# Shaping a minibinder for a fibronectin type-III domain of usherin

The starting design is a 68-residue minibinder that lays a strand and a helix against a fibronectin type-III domain of human usherin.

Target: PPPRGQVQSSSAINLSWSPPDSPNAHWLTYSLLRDGFEIYTTEDQYPYSIQYFLDTDLLPYTKYSYYIETTNVHGSTRSVAVTYKTKPG

Starting binder: MSEAVLEANVSDLRSFIYNVDGDNLEGTASVTIEDDGGEEIELTAAQARAEFAELDARLKAVRAARGQ

Computed backbone of the complex, before any changes:
Amino acid sequence: PPPRGQVQSSSAINLSWSPPDSPNAHWLTYSLLRDGFEIYTTEDQYPYSIQYFLDTDLLPYTKYSYYIETTNVHGSTRSVAVTYKTKPG
Amino acid sequence: MSEAVLEANVSDLRSFIYNVDGDNLEGTASVTIEDDGGEEIELTAAQARAEFAELDARLKAVRAARGQ
Repeated sequence: PPPRGQVQSSSAINLSWSPPDSPNAHWLTYSLLRDGFEIYTTEDQYPYSIQYFLDTDLLPYTKYSYYIETTNVHGSTRSVAVTYKTKPG
Repeated sequence: MSEAVLEANVSDLRSFIYNVDGDNLEGTASVTIEDDGGEEIELTAAQARAEFAELDARLKAVRAARGQ
């Protein structure tokens, strides 16, 4: 699933995402990408949990696109990209 | 598009719409999906609702045809 984005301010977006429906492994690695660049990576293990990341130092009134790449022992998959716009300054 | 891709798009659009409604992001959030021709398209929340309705109906029709 794509990351949920809660626009906190003109400079911050609070990202969260759920584990995949069928993880098919004990360990998962998540990469959070912003505009195609990895900005955060984390790991989870069974039982899986919702992951969170507060993206800061963003420009006001600016669109940022996010997706999650999930990796297990078998390979990687990515979510669709979602775009959020920061508040005006 | 294949039934599997159709199902994935429907699921992802549903999740996006749910998040927009829950967080009051109408007008500020968008989602990018792949259309029938393989081109990426960016959808506003209003466009995503319309696309979800169309693709969900299409998915139901495909499933009904197989249940004859």

The binder's first strand pairs with a target strand, S30 and T32 making backbone hydrogen bonds to target T83 and A81. Binder V31 rests on target V80 and V82, while binder L25 and A29 meet target Y84. From the first helix, D12 touches target P2 and V80, F16 touches target V82, and N19 and D23 engage target R4.

All structures and binding outcomes here are computed predictions, not measurements. Each round mutates the reference, meaning the best design so far. Mutated residues belong to the binder, and their contact partners to the target.

## Round 1

Problem: D12 lies against P2 and V80, while S30 and T32 pair with T83 and A81. Does binding get worse or better with D12E/S30L/T32V?

Solution: Much worse, the prediction says. No reliable bound arrangement emerges, so contacts cannot tell us which mutation is responsible.

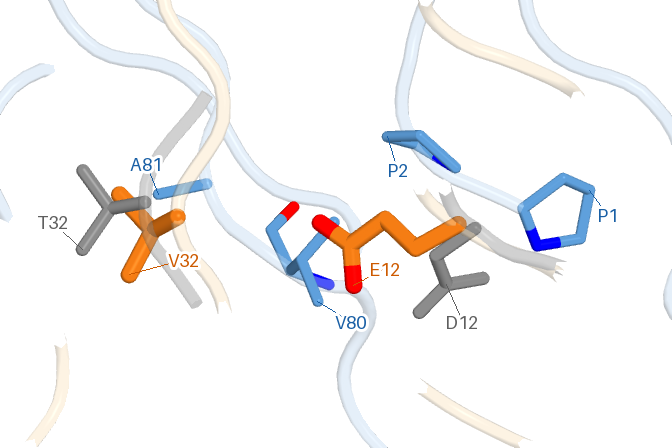
D12E and T32V overlaid on the reference pose near target P2, V80 and A81, with old side chains gray, new ones orange and target residues blue. These views use one predicted model apiece and draw its polar contacts as dashes; a bond that most other predictions lack is treated as absent in the text.

## Round 2

Problem: D12 touches P2 and V80, N19 leans on R4, and loop residue T28 grazes T83, Y84 and K85. How does binding shift, if at all, with D12V/N19S/T28L?

Solution: Predicted binding shifts sharply downward, leaving the binder's placement uncertain. Serine may be too short to reach R4, and valine suits helices poorly, but neither effect is isolated.

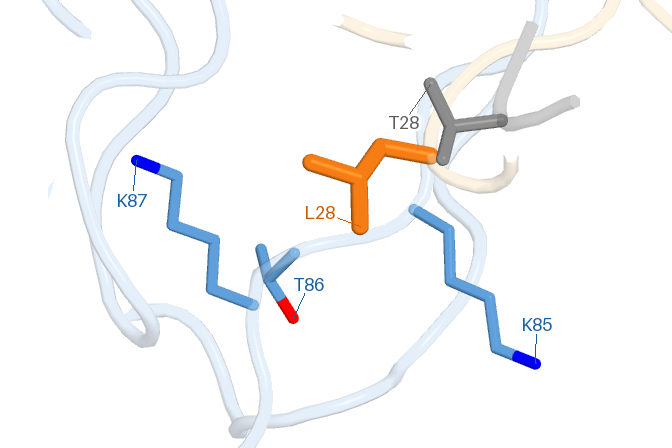
T28L beside target K85, T86 and K87.

## Round 3

Problem: Loop residue L25 sits against Y84, and E42, on the second strand, skims K63 and T83. Does L25R/E42R improve, impair or maintain binding?

Solution: It is expected to impair binding severely, and no dependable complex appears. Arginine might spoil the nonpolar contact with Y84, repel K63, or both.

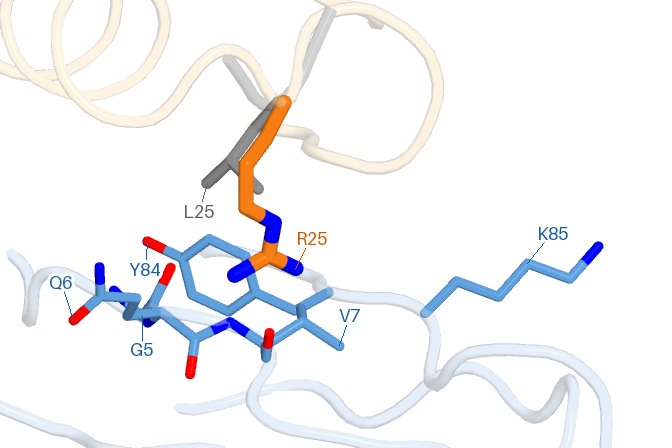
L25R overlaid on the reference pose near target Q6, V7 and Y84.

## Round 4

Problem: D12 meets P2 and V80 from within the first helix. Does D12P retain, exceed or fall short of the reference's binding?

Solution: It falls far short in the prediction, with no settled placement. Proline lacks the backbone hydrogen that helical bonding needs, so it probably distorts this helix.

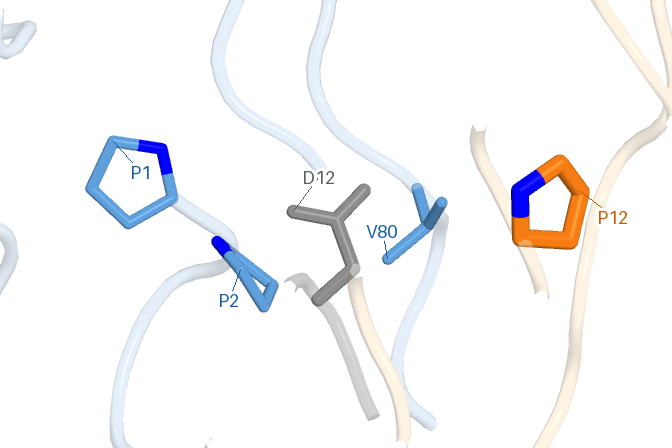
D12P overlaid on the reference pose near target P1, P2 and V80.

## Round 5

Problem: Near the first helix's end, G22 has no lasting partner and D23 forms a salt bridge with R4. T28 brushes T83, Y84 and K85. Would G22E/D23E/T28E strengthen the grip?

Solution: Yes, modelled binding strengthens, and this becomes the reference. E28 gains a backbone hydrogen bond with K85 and a salt bridge with K87. E23 trades the R4 bridge for contact with Q6, E22 grazes R4, and binder N19 now hydrogen-bonds to target Y84. Longer backbone pairing and acidic groups near basic ones plausibly help, though no single mutation can take the credit.

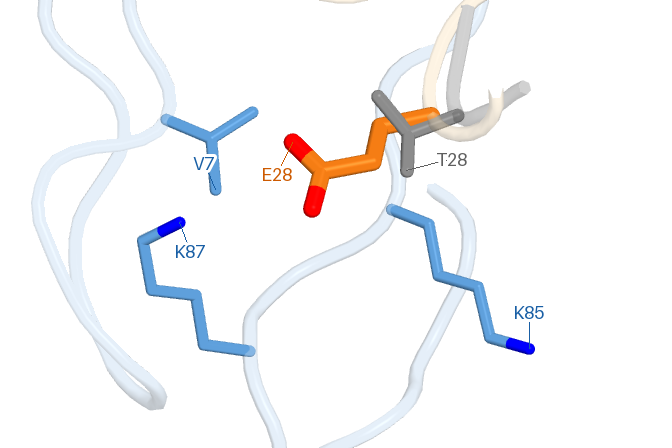
T28E with target V7, K85 and K87.

## Round 6

Problem: D12 rests on V80, E22 lightly touches R4, and E23 contacts Q6. Does D12N/E22G/E23D favor or disfavor binding?

Solution: It disfavors predicted binding. N12 keeps V80 and D23 regains the R4 salt bridge, but G22 loses contact and binder N19 loses its bond to target Y84. The longer glutamates seem useful, although D12N clouds that inference.

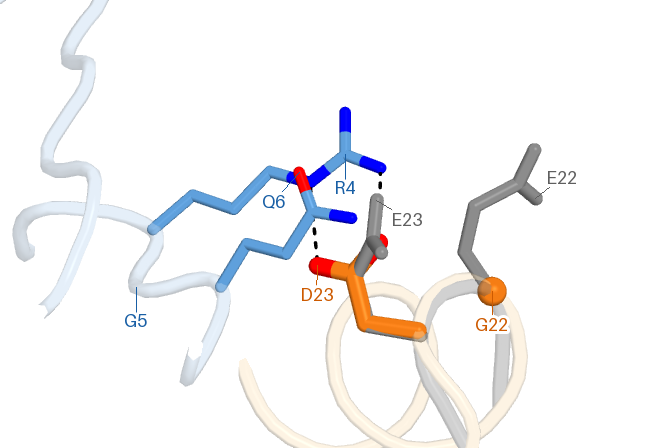
E23D and E22G near target R4, G5 and Q6.

## Round 7

Problem: A29, on the pairing strand, presses against Y84. Does binding get worse or better with A29V?

Solution: Far worse, by computation, and the binder finds no convincing seat. The space against the ring probably fits a methyl group but not a branched side chain.

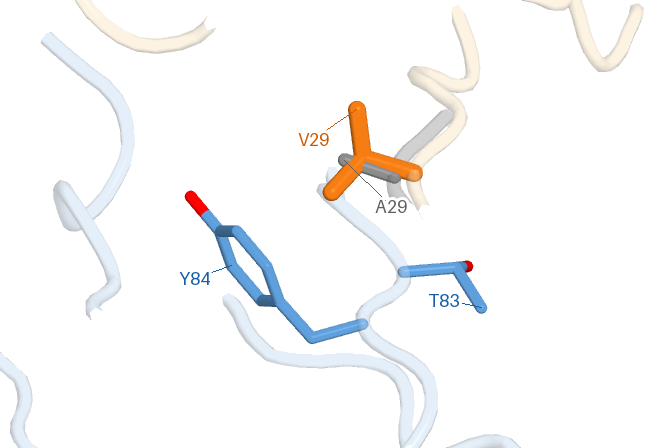
A29V beside target T83 and Y84.

## Round 8

Problem: D12 touches V80, while E51, in the second helix, has no regular target partner. How does binding shift, if at all, with D12A/E51R?

Solution: Computed binding hardly shifts, so the reference stays. A12 still reaches V80 and R51 remains uninvolved, suggesting that the V80 contact needs no acidic group.

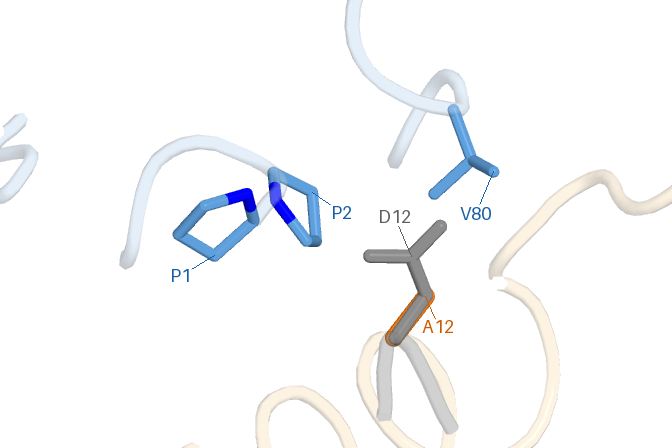
D12A near target P1, P2 and V80.

## Round 9

Problem: A65, late in the second helix, makes no sustained target contact. Does A65K improve, impair or maintain binding?

Solution: It is predicted to maintain binding and is not kept. Lysine finds no partner either, presumably because it lies away from the interface.

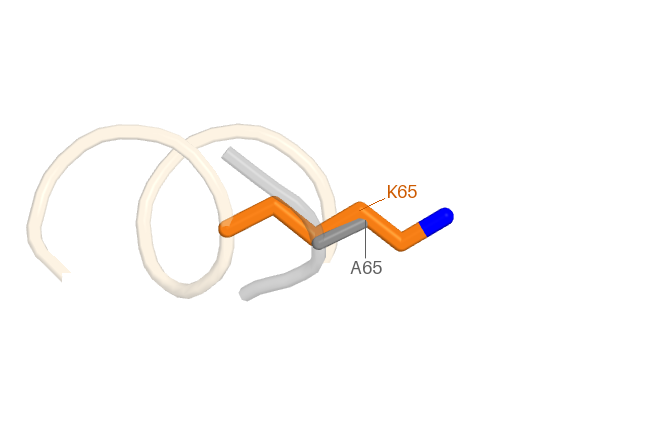
A65K, with no target residue close enough to draw.

## Round 10

Problem: F16 grazes V82, S30 pairs with the backbone of T83, and E42 brushes that same threonine. Does F16M/S30M/E42R retain, exceed or fall short of the reference's binding?

Solution: Its modelled binding falls far short, without a trustworthy pose. Larger side chains may crowd T83, or losing phenylalanine may loosen the binder's core; this round cannot separate them.

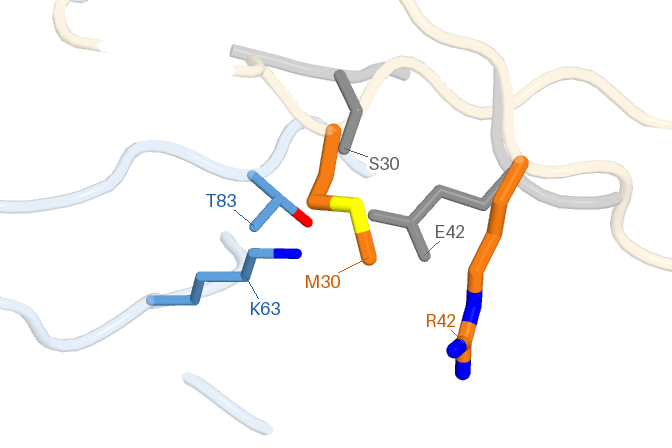
S30M and E42R overlaid on the reference pose near target K63 and T83.

## Round 11

Problem: D12 sits against V80. Would D12A alone strengthen the grip?

Solution: No, expected binding stays roughly where it was, and the reference stands. Alanine preserves the V80 contact, consistent with round 8.

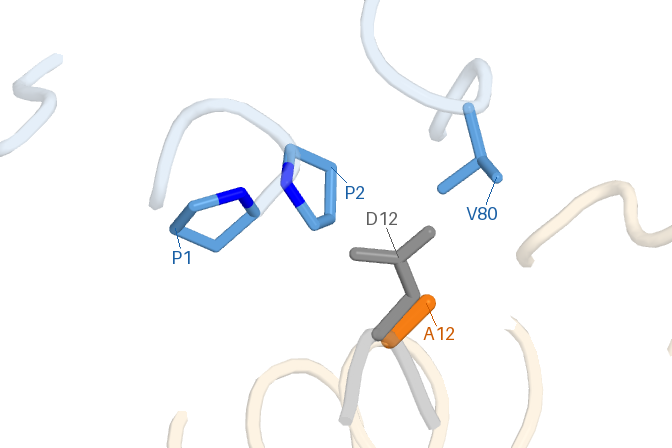
D12A beside target P1, P2 and V80.

## Round 12

Problem: D12 contacts V80, and E23 lies along Q6. Does D12A/E23N favor or disfavor binding?

Solution: It disfavors binding in the model. A12 holds V80, but N23 leaves Q6 and only skims G5. Since D12A alone is neutral, E23N is the likely cause, through lost reach, lost charge or both.

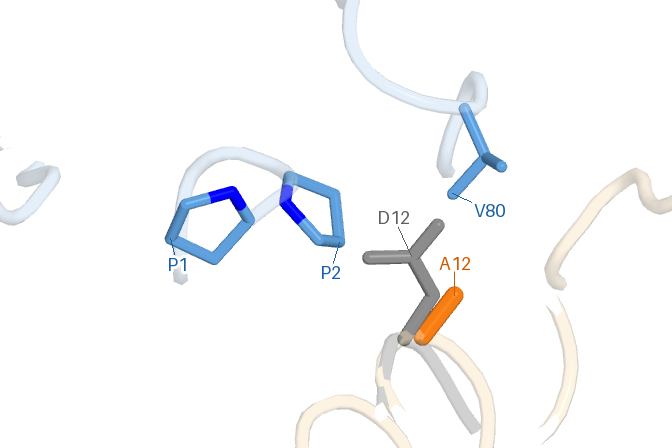
D12A with target P1, P2 and V80.

## Round 13

Problem: D12 meets V80, N19 touches R4 and hydrogen-bonds to Y84, and S30 pairs with T83. Does binding get worse or better with D12W/N19R/S30Q?

Solution: Much worse is the prediction, with no clear docking arrangement. All three side chains grow, so crowding is plausible, and arginine may also repel R4.

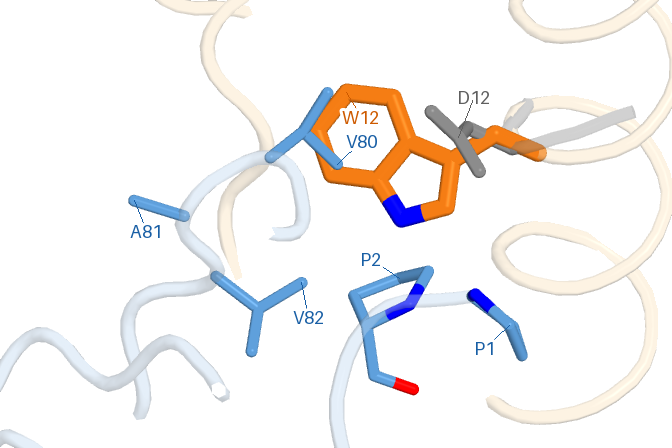
D12W overlaid on the reference pose near target P2, V80 and V82.

## Round 14

Problem: S30 bonds to T83 through its backbone. How does binding shift, if at all, with S30L?

Solution: It shifts steeply downward in the computation, and no reliable complex remains. Leucine has the same backbone groups, so its bulk or missing hydroxyl probably disturbs the pairing. Replacing S30 could therefore also explain rounds 1, 10 and 13.

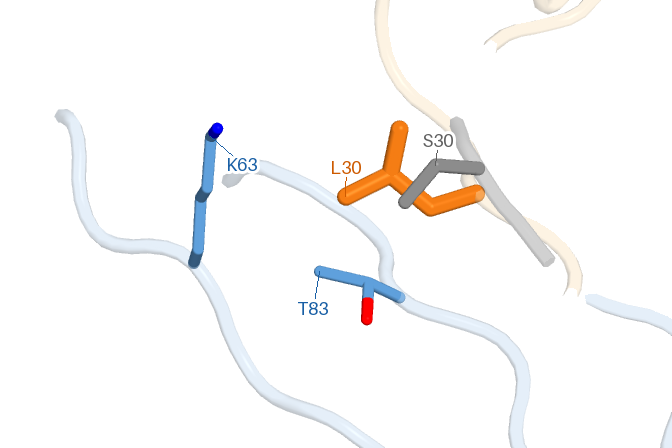
S30L overlaid on the reference pose near target K63 and T83.

## Round 15

Problem: In the reference, strand residue V31 rests on V82. Does V31I improve, impair or maintain binding?

Solution: It is expected to improve binding and joins the reference. I31 covers both V80 and V82. Its extra carbon apparently fills out this nonpolar contact while keeping the branching near the backbone that suits strands.

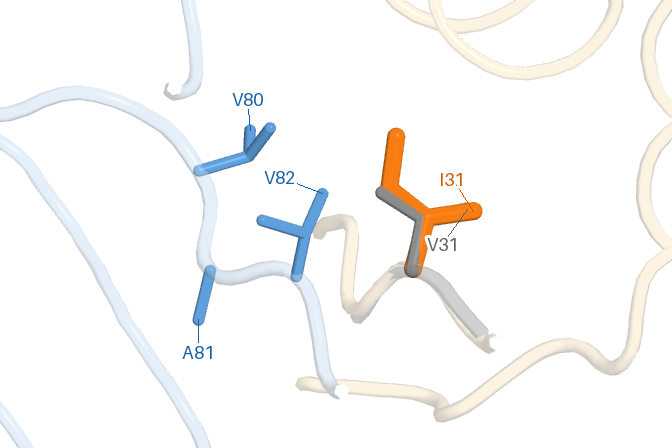
V31I with target V80, A81 and V82.

## Round 16

Problem: D12 touches V80, and A29 nestles against Y84. Does D12E/A29L retain, exceed or fall short of the reference's binding?

Solution: Predicted binding falls far short, and the pose is unresolved. Given round 7, crowding at position 29 is the main suspect, though D12E may contribute.

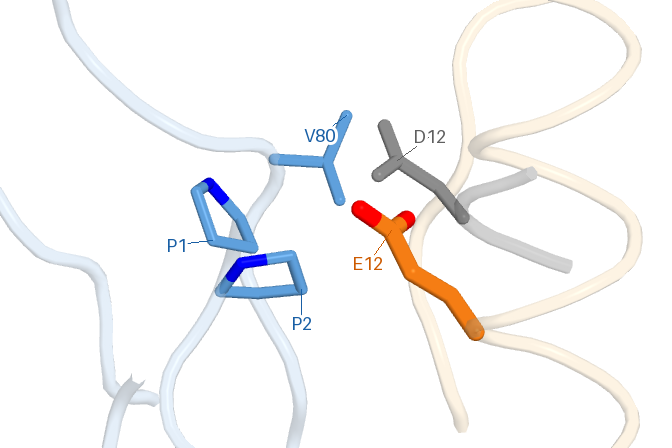
D12E near target P1, P2 and V80.

## Round 17

Problem: D12 lies on V80, and E28 holds K85 by a backbone hydrogen bond. Would D12N/E28Y strengthen the grip?

Solution: Yes, computed binding strengthens, and both mutations enter the reference. N12 keeps V80, while Y28 retains the backbone bond and lies against K85 and K87. A ring against the lysines' carbon chains could explain the gain, but neither mutation is tested alone.

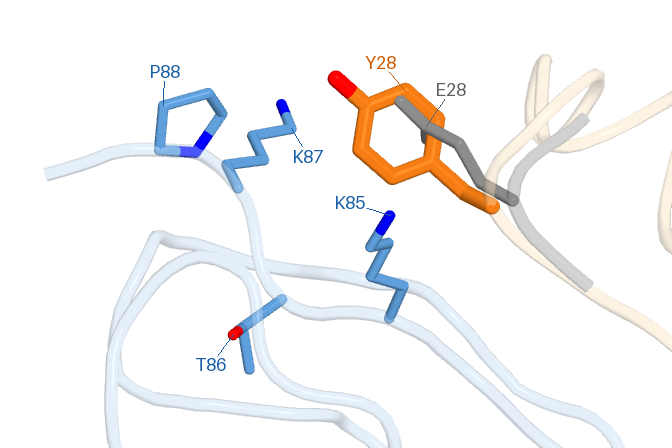
E28Y beside target K85, T86, K87 and P88.

## Round 18

Problem: L25 contacts V7 and Y84, and I31 covers V80 and V82. Does L25M/I31M favor or disfavor binding?

Solution: It strongly disfavors modelled binding. M25 keeps its partners and adds G5 and Q6, yet M31 only brushes V80, A81 and V82. Looser packing at position 31 seems the likelier cause, though L25M cannot be cleared.

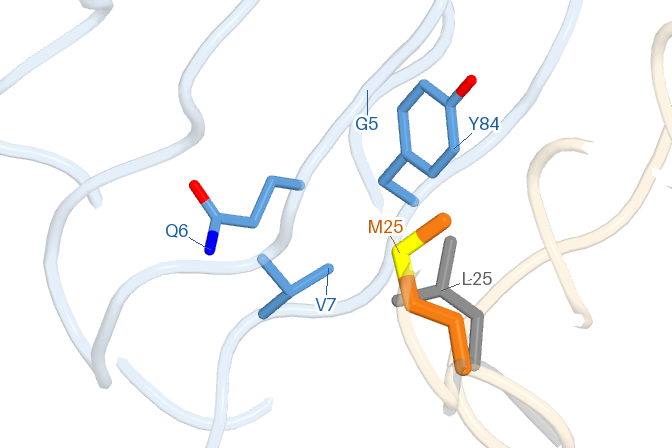
L25M among target G5, Q6, V7 and Y84.

## Round 19

Problem: Y28 bonds to the backbone of K85 and leans on K85 and K87. Does binding get worse or better with Y28M?

Solution: Neither, by prediction, so tyrosine stays. M28 keeps the backbone bond and rests on V7 instead, perhaps exchanging one packing contact for another of similar value.

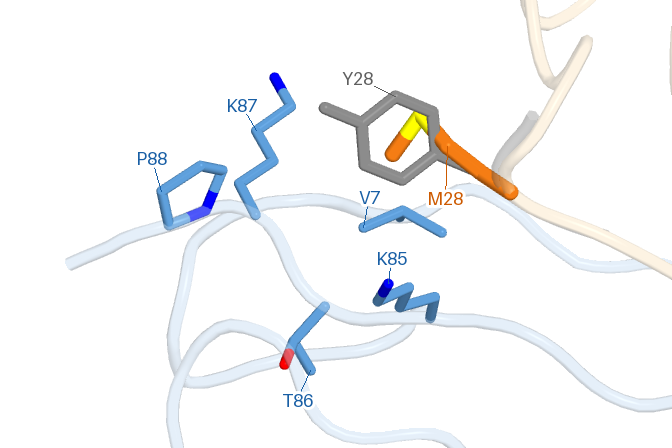
Y28M near target V7, K85 and K87.

## What this target wants

The best design comes from round 17. It carries D12N/G22E/D23E/T28Y/V31I and is predicted to bind far better than the start, with a confidently modelled interface.

Final binder: MSEAVLEANVSNLRSFIYNVDEENLEGYASITIEDDGGEEIELTAAQARAEFAELDARLKAVRAARGQ

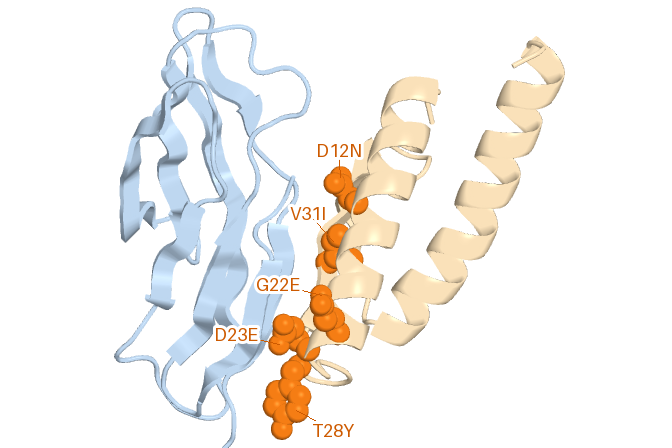
The final complex, with the target pale blue, the binder pale orange and side chains that differ from the start as orange spheres.

The predictions favor backbone pairing from binder positions 28, 30 and 32 to target K85, T83 and A81. Along that stretch they prefer small residues at 29 and 30, alanine and serine, and isoleucine at 31 to span target V80 and V82. Position 28 accepts tyrosine or methionine, both offering nonpolar surface.

Beside the strand, the favored design keeps L25 against target V7 and Y84, and N19 hydrogen-bonded to that tyrosine. Glutamates suit binder positions 22 and 23, both forming salt bridges with target R4 in the final model. Position 12 reaches target V80 with aspartate, alanine or asparagine.

The predictions argue against proline at 12, extra bulk at 29 or 30, and asparagine at 23. Methionine at 31 and arginine at 19, 25 or 42 also look risky, though each appears only alongside other mutations.